User: Which surface does this nanobody cover on its target, a lipoprotein?

Target: MKALAALSLTLLLTACMSNDVQKAENTLKLFHCTGIESSQMQHNSVTQYYEHSLYSSKSKAESYIEQYKNGEESFEIPLSEVVTQQYELYKSACQNLGGIPAKEPS

Starting binder: EVQLVESGGGVVQPGGSLRLSCAASGFTLRSQILYWYRQAAGIERELIASISILGSTWYVDSVKGRFTISRDNSENTMYLQMNSLRAEDTGLYYCTAERLPPRRRRPGSYFYWGQGTLVTVSS

Here is the predicted structure of the unmutated complex.
């Protein structure tokens, strides 16, 4: 009973942490943008800004997940929420470039 | 002490090549987003290349196809291979590593900066 209760509590805590990481990794799969017609897009400072924003928001999401897995720095909000904040930036950049953000994991 | 040190700059003729290195000490580059900036005299620093922790890259249009950013996490070092150099590539080249603070209600990032290495392209 005592050993089973302790094991059950450990499994519950592990499942909660695994769920948050799973949500974050699933959200990372949404970081793709389609439908940008590069041959018709004007290459200027505005489009370069948004192109880097696509790259940067995805790179930051990846960095946060890696930092969490390595035990680096504490997070005051769940990892999945941090990654979702980056996805909101990614989606905005995609739309500003005339692209179609993902609605399903790729 | 946290430090980034660039090396490999020098004088080269147009069309030539240089390879810049950026060595980190006091922290690991493994989980950092890495960048190269350059600054010509009298101009603001310009972001020219980025590389993610997974190795995906981004380049400003003026260097695409000529410059290649790479990382070697086992040596705690980043590189910039510069080919087909032009006079407009002359400038002071800095490496940076972006350290992201813990997520809170006030977002923000910290950058570690090197001292720069000078690249001069002249005939």
């Amino acid at each position: 009973m005592k050993a089973l209760a302790a094991l059950s509590l450990t499994l519950l805590l592990t499942a909660c942490m695994s769920n948050d990481v799973q949500k974050a990794e699933n959200t990372l799969k949404l970081f793709h943008c389609t439908g940008i017609e590069s041959s018709q897009m004007q290459h200027n400072s505005v489009t370069q800004y948004y192109e880097h924003s696509l790259y940067s928001s995805k790179s930051k999401a990846e960095s946060y997940i890696e930092q969490y897995k390595n035990g680096e720095e504490s997070f005051e909000i769940p990892l999945s929420e941090v990654v979702t904040q980056q996805y909101e930036l990614y989606k905005s950049a995609c739309q500003n470039l005339g692209g179609i953000p993902a609605k399903e994991p790729s | 002490e946290v430090q980034l040190v660039e090396s490999g700059g020098g004088v080269v003729q147009p069309g030539g090549s240089l390879r810049l290195s950026c060595a980190a000490s006091g922290f690991t580059l493994r989980s950092q987003i890495l960048y190269w900036y350059r600054q010509a005299a009298g101009i603001e620093r310009e972001l020219i290349a980025s590389i993610s922790i997974l190795g995906s890259t981004w380049y400003v249009d003026s260097v695409k196809g000529r410059f290649t950013i790479s990382r070697d996490n086992s040596e705690n070092t980043m590189y910039l291979q510069m080919n087909s150099l032009r006079a407009e590539d002359t400038g002071l080249y800095y490496c940076t590593a972006e350290r992201l603070p813990p997520r809170r209600r006030r977002p923000g990032s910290y950058f570690y900066w090197g001292q720069g290495t000078l690249v001069t392209v002249s005939s």

Reply: It covers a helical face, including the target's His52, Tyr55, Lys60 and Glu62, and a neighbouring loop from Glu73 to Glu76. Numbering is sequential along each chain, not by an antibody scheme. All structures and outcomes here are computed and would need experiments to confirm them.

User: If the binder carries Ser52 to Trp and Arg104 to Lys, does binding get stronger?

Reply: No, it is predicted to weaken greatly. Originally, Ser52 makes a backbone hydrogen bond with target Tyr55, and Arg104 rests against target Glu76. The mutant cannot be placed reliably. Tryptophan may be too bulky here, but neither edit is isolated.

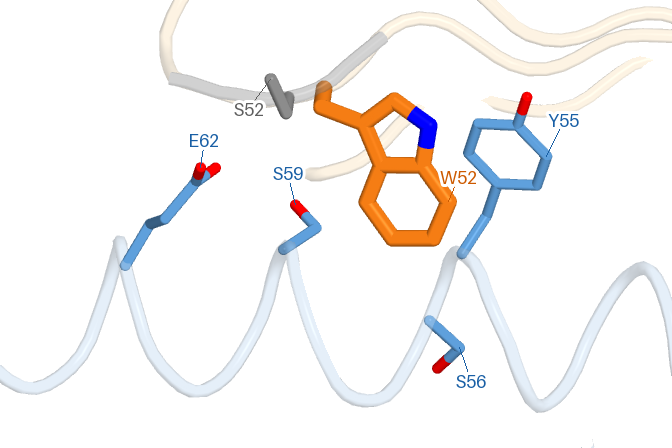
Ser52 to Trp, with the old side chain gray, the new one orange, and target Tyr55, Ser59 and Glu62 blue. Each close-up shows one of several predicted models, with close polar atoms joined by dashes; a bond that most other predictions lack is treated as absent in the text.

User: Would Arg103 to Leu bind any differently from the baseline, the best design so far?

Reply: No, essentially no differently in the predictions. Leucine keeps the packing against target Tyr64, Phe75 and Val82 but loses hydrogen bonds to Glu76 and Gln85, which seem dispensable.

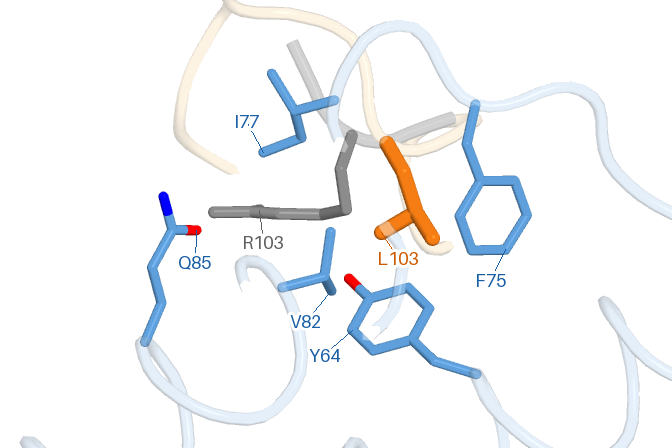
Arg103 to Leu beside target Tyr64, Phe75, Val82 and Gln85.

User: Is Leu100 to Trp deleterious to binding?

Reply: No, it is predicted to be neutral. The ring trades target Lys60 for Tyr64, Gln67, Glu73 and Phe75. Hydrogen bonds come and go elsewhere, and the changes apparently balance. The starting design remains the baseline.

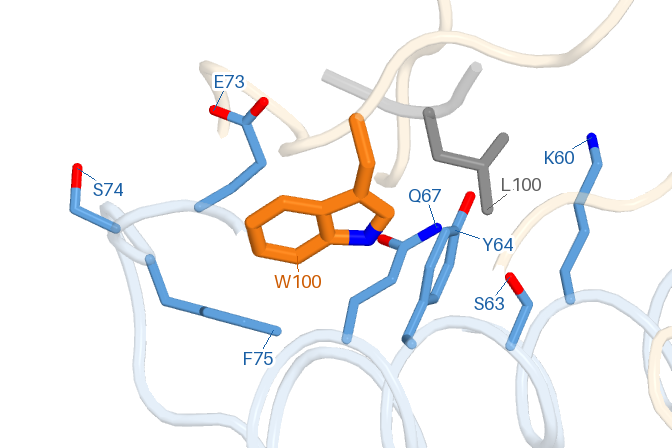
Leu100 to Trp with target Lys60, Tyr64, Gln67 and Phe75.

User: Would Ser56 to Arg strengthen the binder's grip?

Reply: Yes, it strengthens predicted binding, and this mutant becomes the baseline. This CDR2 position keeps its backbone hydrogen bond with target Tyr55, adding a hydrogen bond to Ser59 and a salt bridge to Glu62. These plausibly outweigh lying against the target's similarly charged Lys58. Binder Ser31 also gains contacts.

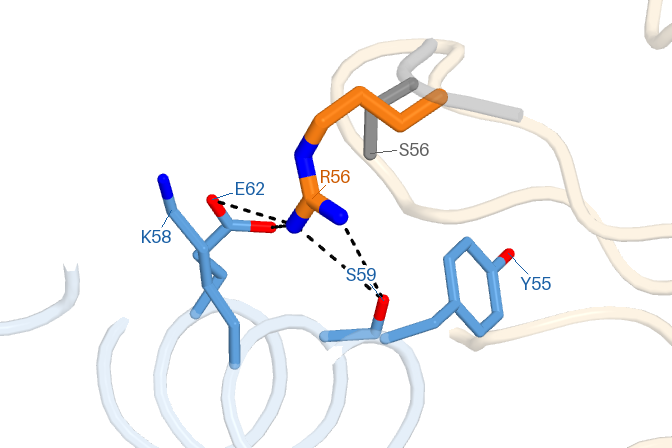
Ser56 to Arg near target Tyr55, Lys58, Ser59 and Glu62.

User: Can you tell me if Arg30 to Leu with Arg99 to His makes a weaker binder?

Reply: Yes, a much weaker one is predicted. Arg30 in CDR1 gives up a salt bridge with target Glu66, and Arg99 in CDR3 a glancing contact with target Glu73. Neither replacement holds a steady contact. Removing positive charge probably suits this acidic surface poorly.

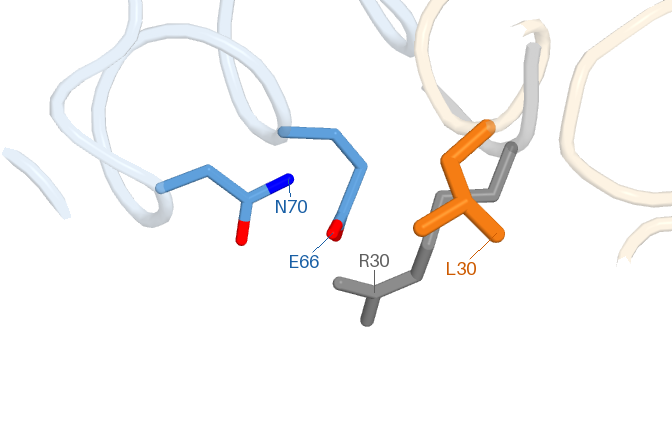
Arg30 to Leu beside target Glu66 and Asn70.

User: Estimate whether Ser31 to Gln with Ile51 to Val improves, impairs or maintains binding.

Reply: It likely impairs binding, by a large computed margin. Gln31 keeps serine's hydrogen bond to target Glu72 but loses the backbone bonds with Ser63 and Gln67. Val51 only grazes target Tyr55, where isoleucine makes a backbone bond. The binder shifts, and either edit could be responsible.

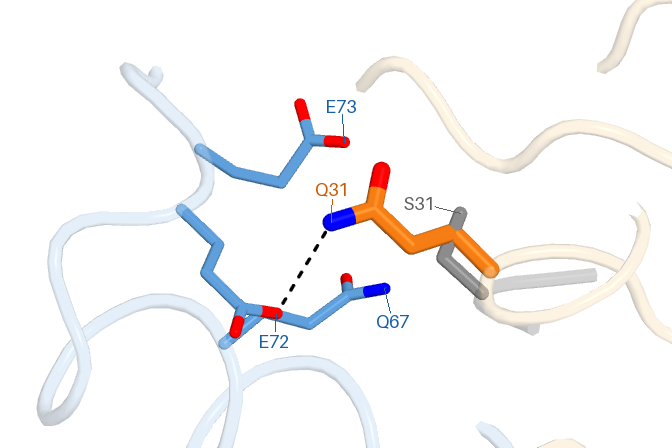
Ser31 to Gln near target Gln67, Glu72 and Glu73, with the old binder overlaid on the new pose.

User: If the binder carries Ile33 to Val and Arg99 to Gln, does binding get stronger?

Reply: No, it is predicted to weaken instead. Ile33 lies against target Ser59, Lys60 and Ser63, which the shorter valine seemingly cannot reach. Gln99 loses arginine's faint contact with target Glu73, and the binder moves.

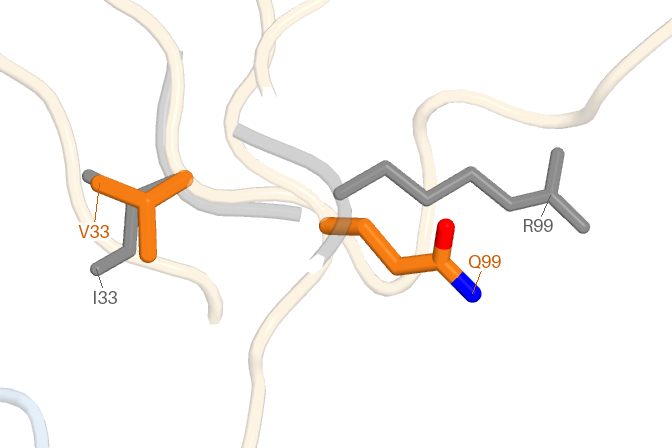
Ile33 to Val and Arg99 to Gln, with the old binder overlaid on the new pose and no target residue close enough to draw.

User: Would Pro101 to Leu bind any differently from the baseline?

Reply: Yes, more strongly in the predictions, so it joins Arg56 in the baseline. Both residues only brush the target, but binder Arg99 and Leu100 gain packing against target Glu73 and Lys60, and binder Pro102 gains a backbone hydrogen bond with target Glu76. Removing a rigid proline may let CDR3 settle.

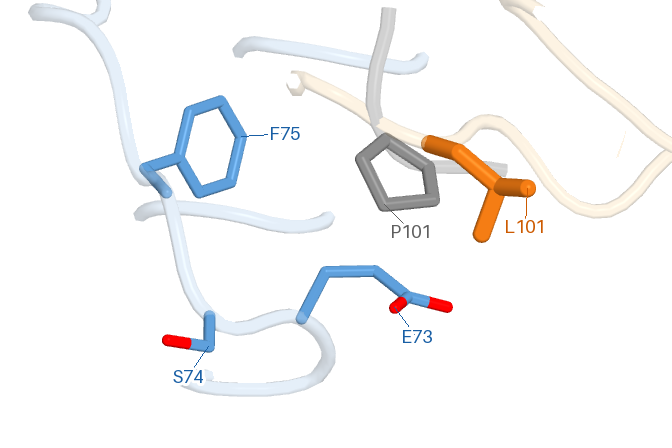
Pro101 to Leu beside target Glu73, Ser74 and Phe75.

User: Is Ser50 to Thr deleterious?

Reply: Yes, it is predicted to be deleterious. Both residues touch target Tyr55 and make a backbone hydrogen bond with it, so local contacts don't explain the result. Elsewhere, binder Arg104 loses its salt bridge with target Glu81.

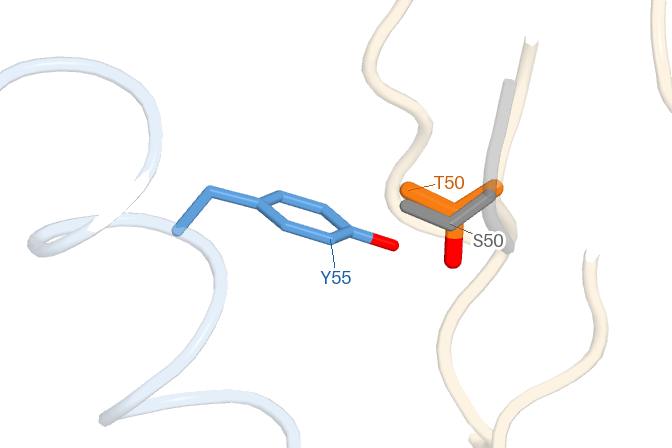
Ser50 to Thr next to target Tyr55.

User: Would Arg99 to Lys strengthen the grip?

Reply: No, modelled binding stays roughly where it is. Lysine keeps the salt bridge with target Glu73 without arginine's packing, suggesting that charge suffices. Binder Arg104 again loses its salt bridge. The baseline keeps Arg99.

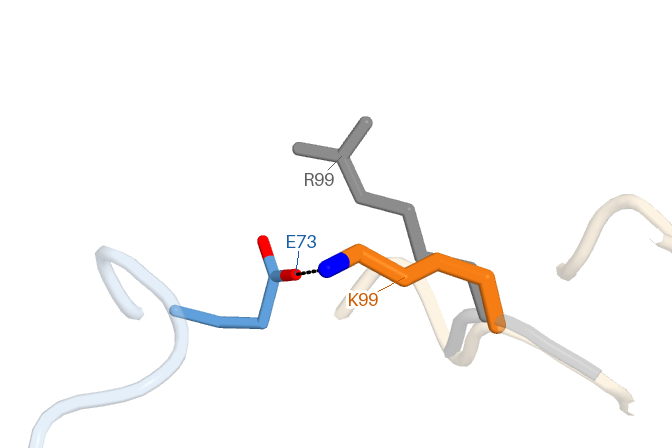
Arg99 to Lys next to target Glu73.

User: I wonder whether Arg56 to Lys makes a weaker binder.

Reply: Yes, a weaker binder is expected. Lysine still pairs with target Glu62 but loses the hydrogen bond to Ser59 and the packing against Lys58. Arginine's broad, hydrogen-bonding tip appears to offer more than charge here.

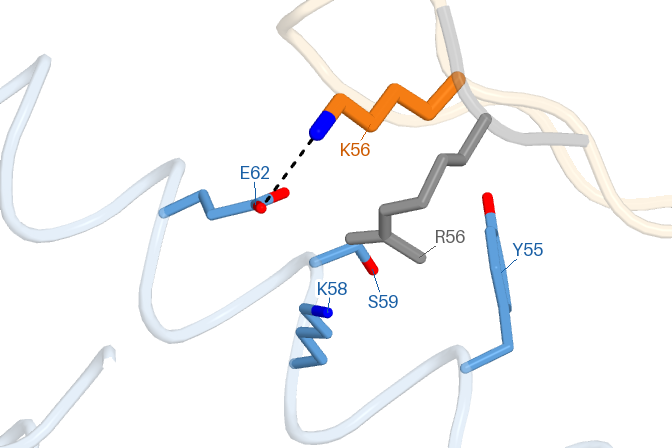
Arg56 to Lys with target Tyr55, Lys58, Ser59 and Glu62.

User: Estimate whether Ile33 to Asn with Ile53 to Asn improves, impairs or maintains binding.

Reply: The predictions say it likely impairs binding. Asn33 gains a hydrogen bond to the backbone of target Ser59 but leaves Lys60. Asn53 keeps target Ser63 but leaves Glu62 and Glu66. Nonpolar side chains probably fit this helix better, though the edits cannot be separated.

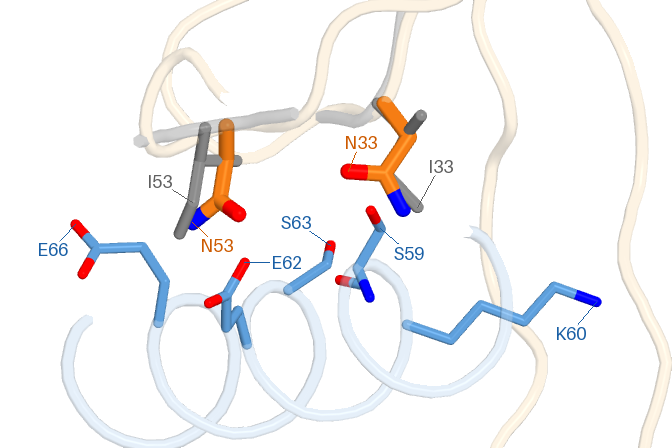
Ile33 to Asn and Ile53 to Asn along target Ser59, Lys60, Glu62, Ser63 and Glu66.

User: If the binder carries Ile53 to Val and Leu54 to Arg, does binding get stronger?

Reply: Yes, it is predicted to get stronger, and both edits enter the baseline. Valine preserves isoleucine's packing against target Glu62, Ser63 and Glu66. Arg54, like leucine, rests on target Glu62, and it adds salt bridges with Glu25 and Glu66. These could explain the gain, but neither edit appears alone.

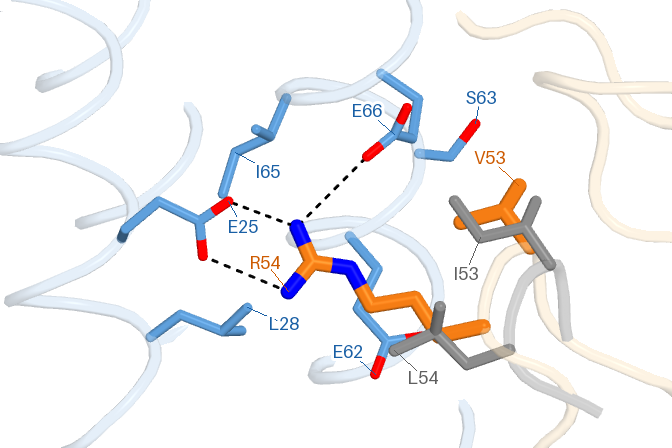
Ile53 to Val and Leu54 to Arg near target Glu25, Glu62, Ser63 and Glu66.

User: Would Ser31 to Tyr with Arg104 to Asn bind any differently?

Reply: Yes, more weakly in the predictions. Tyrosine touches target Glu72 without serine's hydrogen bond and loses Gln67. Asn104 rests on target Glu76, giving up arginine's contact with Ile77 and salt bridge with Glu81. Losses at either site may contribute.

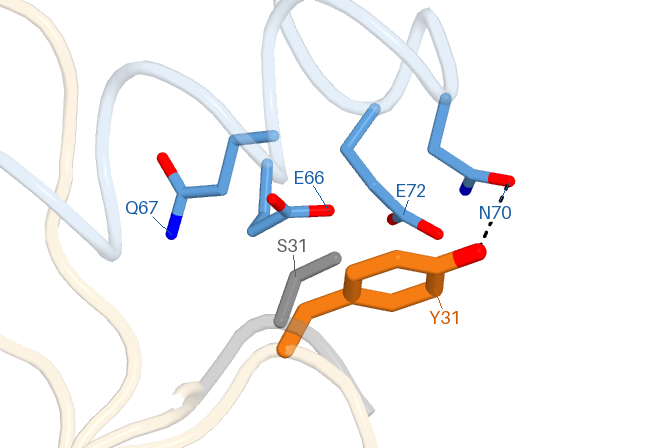
Ser31 to Tyr among target Glu66, Gln67, Asn70 and Glu72.

User: Is Pro102 to Ala deleterious?

Reply: No, it is computed to be neutral, and the baseline stands. Alanine loses target Tyr64 and Glu73 but keeps Phe75 and the backbone hydrogen bonds with Glu76 and Ile77. The backbone may matter more than the ring.

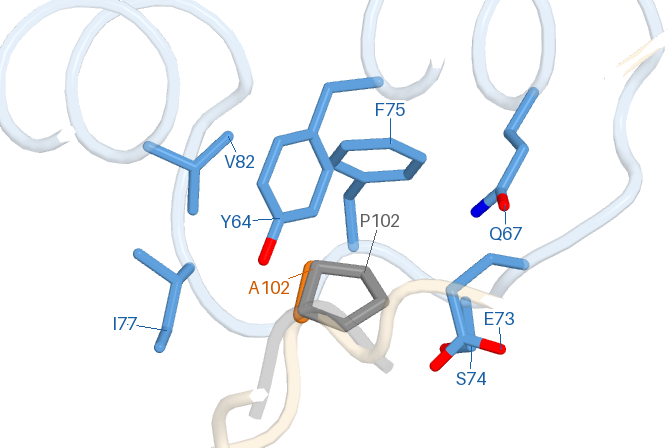
Pro102 to Ala beside target Tyr64, Glu73, Phe75 and Ile77.

User: Would Ser52 to Asp with Leu100 to Val strengthen the grip?

Reply: No, it greatly weakens the predicted grip. Serine's hydrogen bond to target Glu62 gives way to a nearby negative charge, which probably repels. Val100 loses leucine's contacts with target Ser63 and Gln67, and binder Pro102 loses its backbone bonds to the target loop. Each edit's share is unknown.

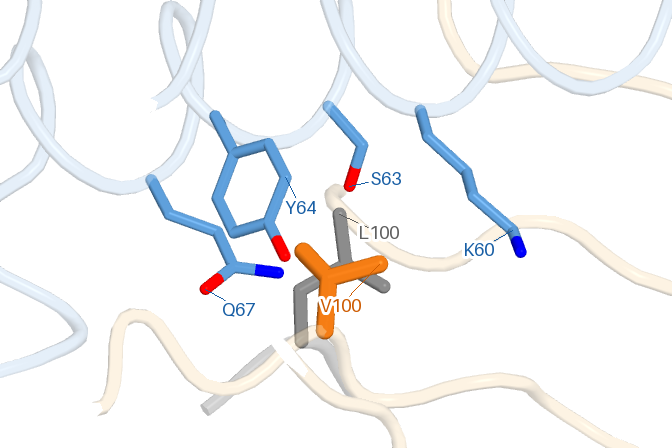
Leu100 to Val with target Lys60, Ser63, Tyr64 and Gln67.

User: Which design is best overall?

Reply: The one combining Ile53 to Val, Leu54 to Arg, Ser56 to Arg and Pro101 to Leu, which is predicted to bind far better than the start, with a confidently modelled interface.

Final binder: EVQLVESGGGVVQPGGSLRLSCAASGFTLRSQILYWYRQAAGIERELIASISVRGRTWYVDSVKGRFTISRDNSENTMYLQMNSLRAEDTGLYYCTAERLLPRRRRPGSYFYWGQGTLVTVSS

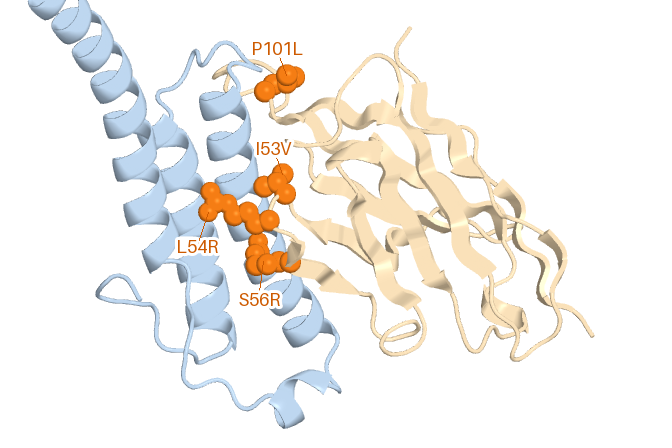
The final complex, with the target pale blue, the binder pale orange and the changed side chains as orange spheres.

User: What does this target want from a binder?

Reply: The predictions favor positive side chains facing its glutamates, at binder positions 30, 54, 56, 99 and 104. Arginine beats lysine at 56, while either serves at 99. Along the helix, they favor nonpolar packing from binder Ile33, valine or isoleucine at 53, and leucine at 100, where tryptophan is tolerated in the starting design. Small serines at binder positions 31, 50 and 52 supply hydrogen bonds, and leucine at 101 seems to help CDR3 pair its backbone with the target loop.

They disfavor threonine at 50. Less certainly, because the evidence comes from paired edits, they also disfavor bulk at 31 or 52, negative charge near target Glu62, shorter or polar side chains at 33, and removing the charges at 30 or 104.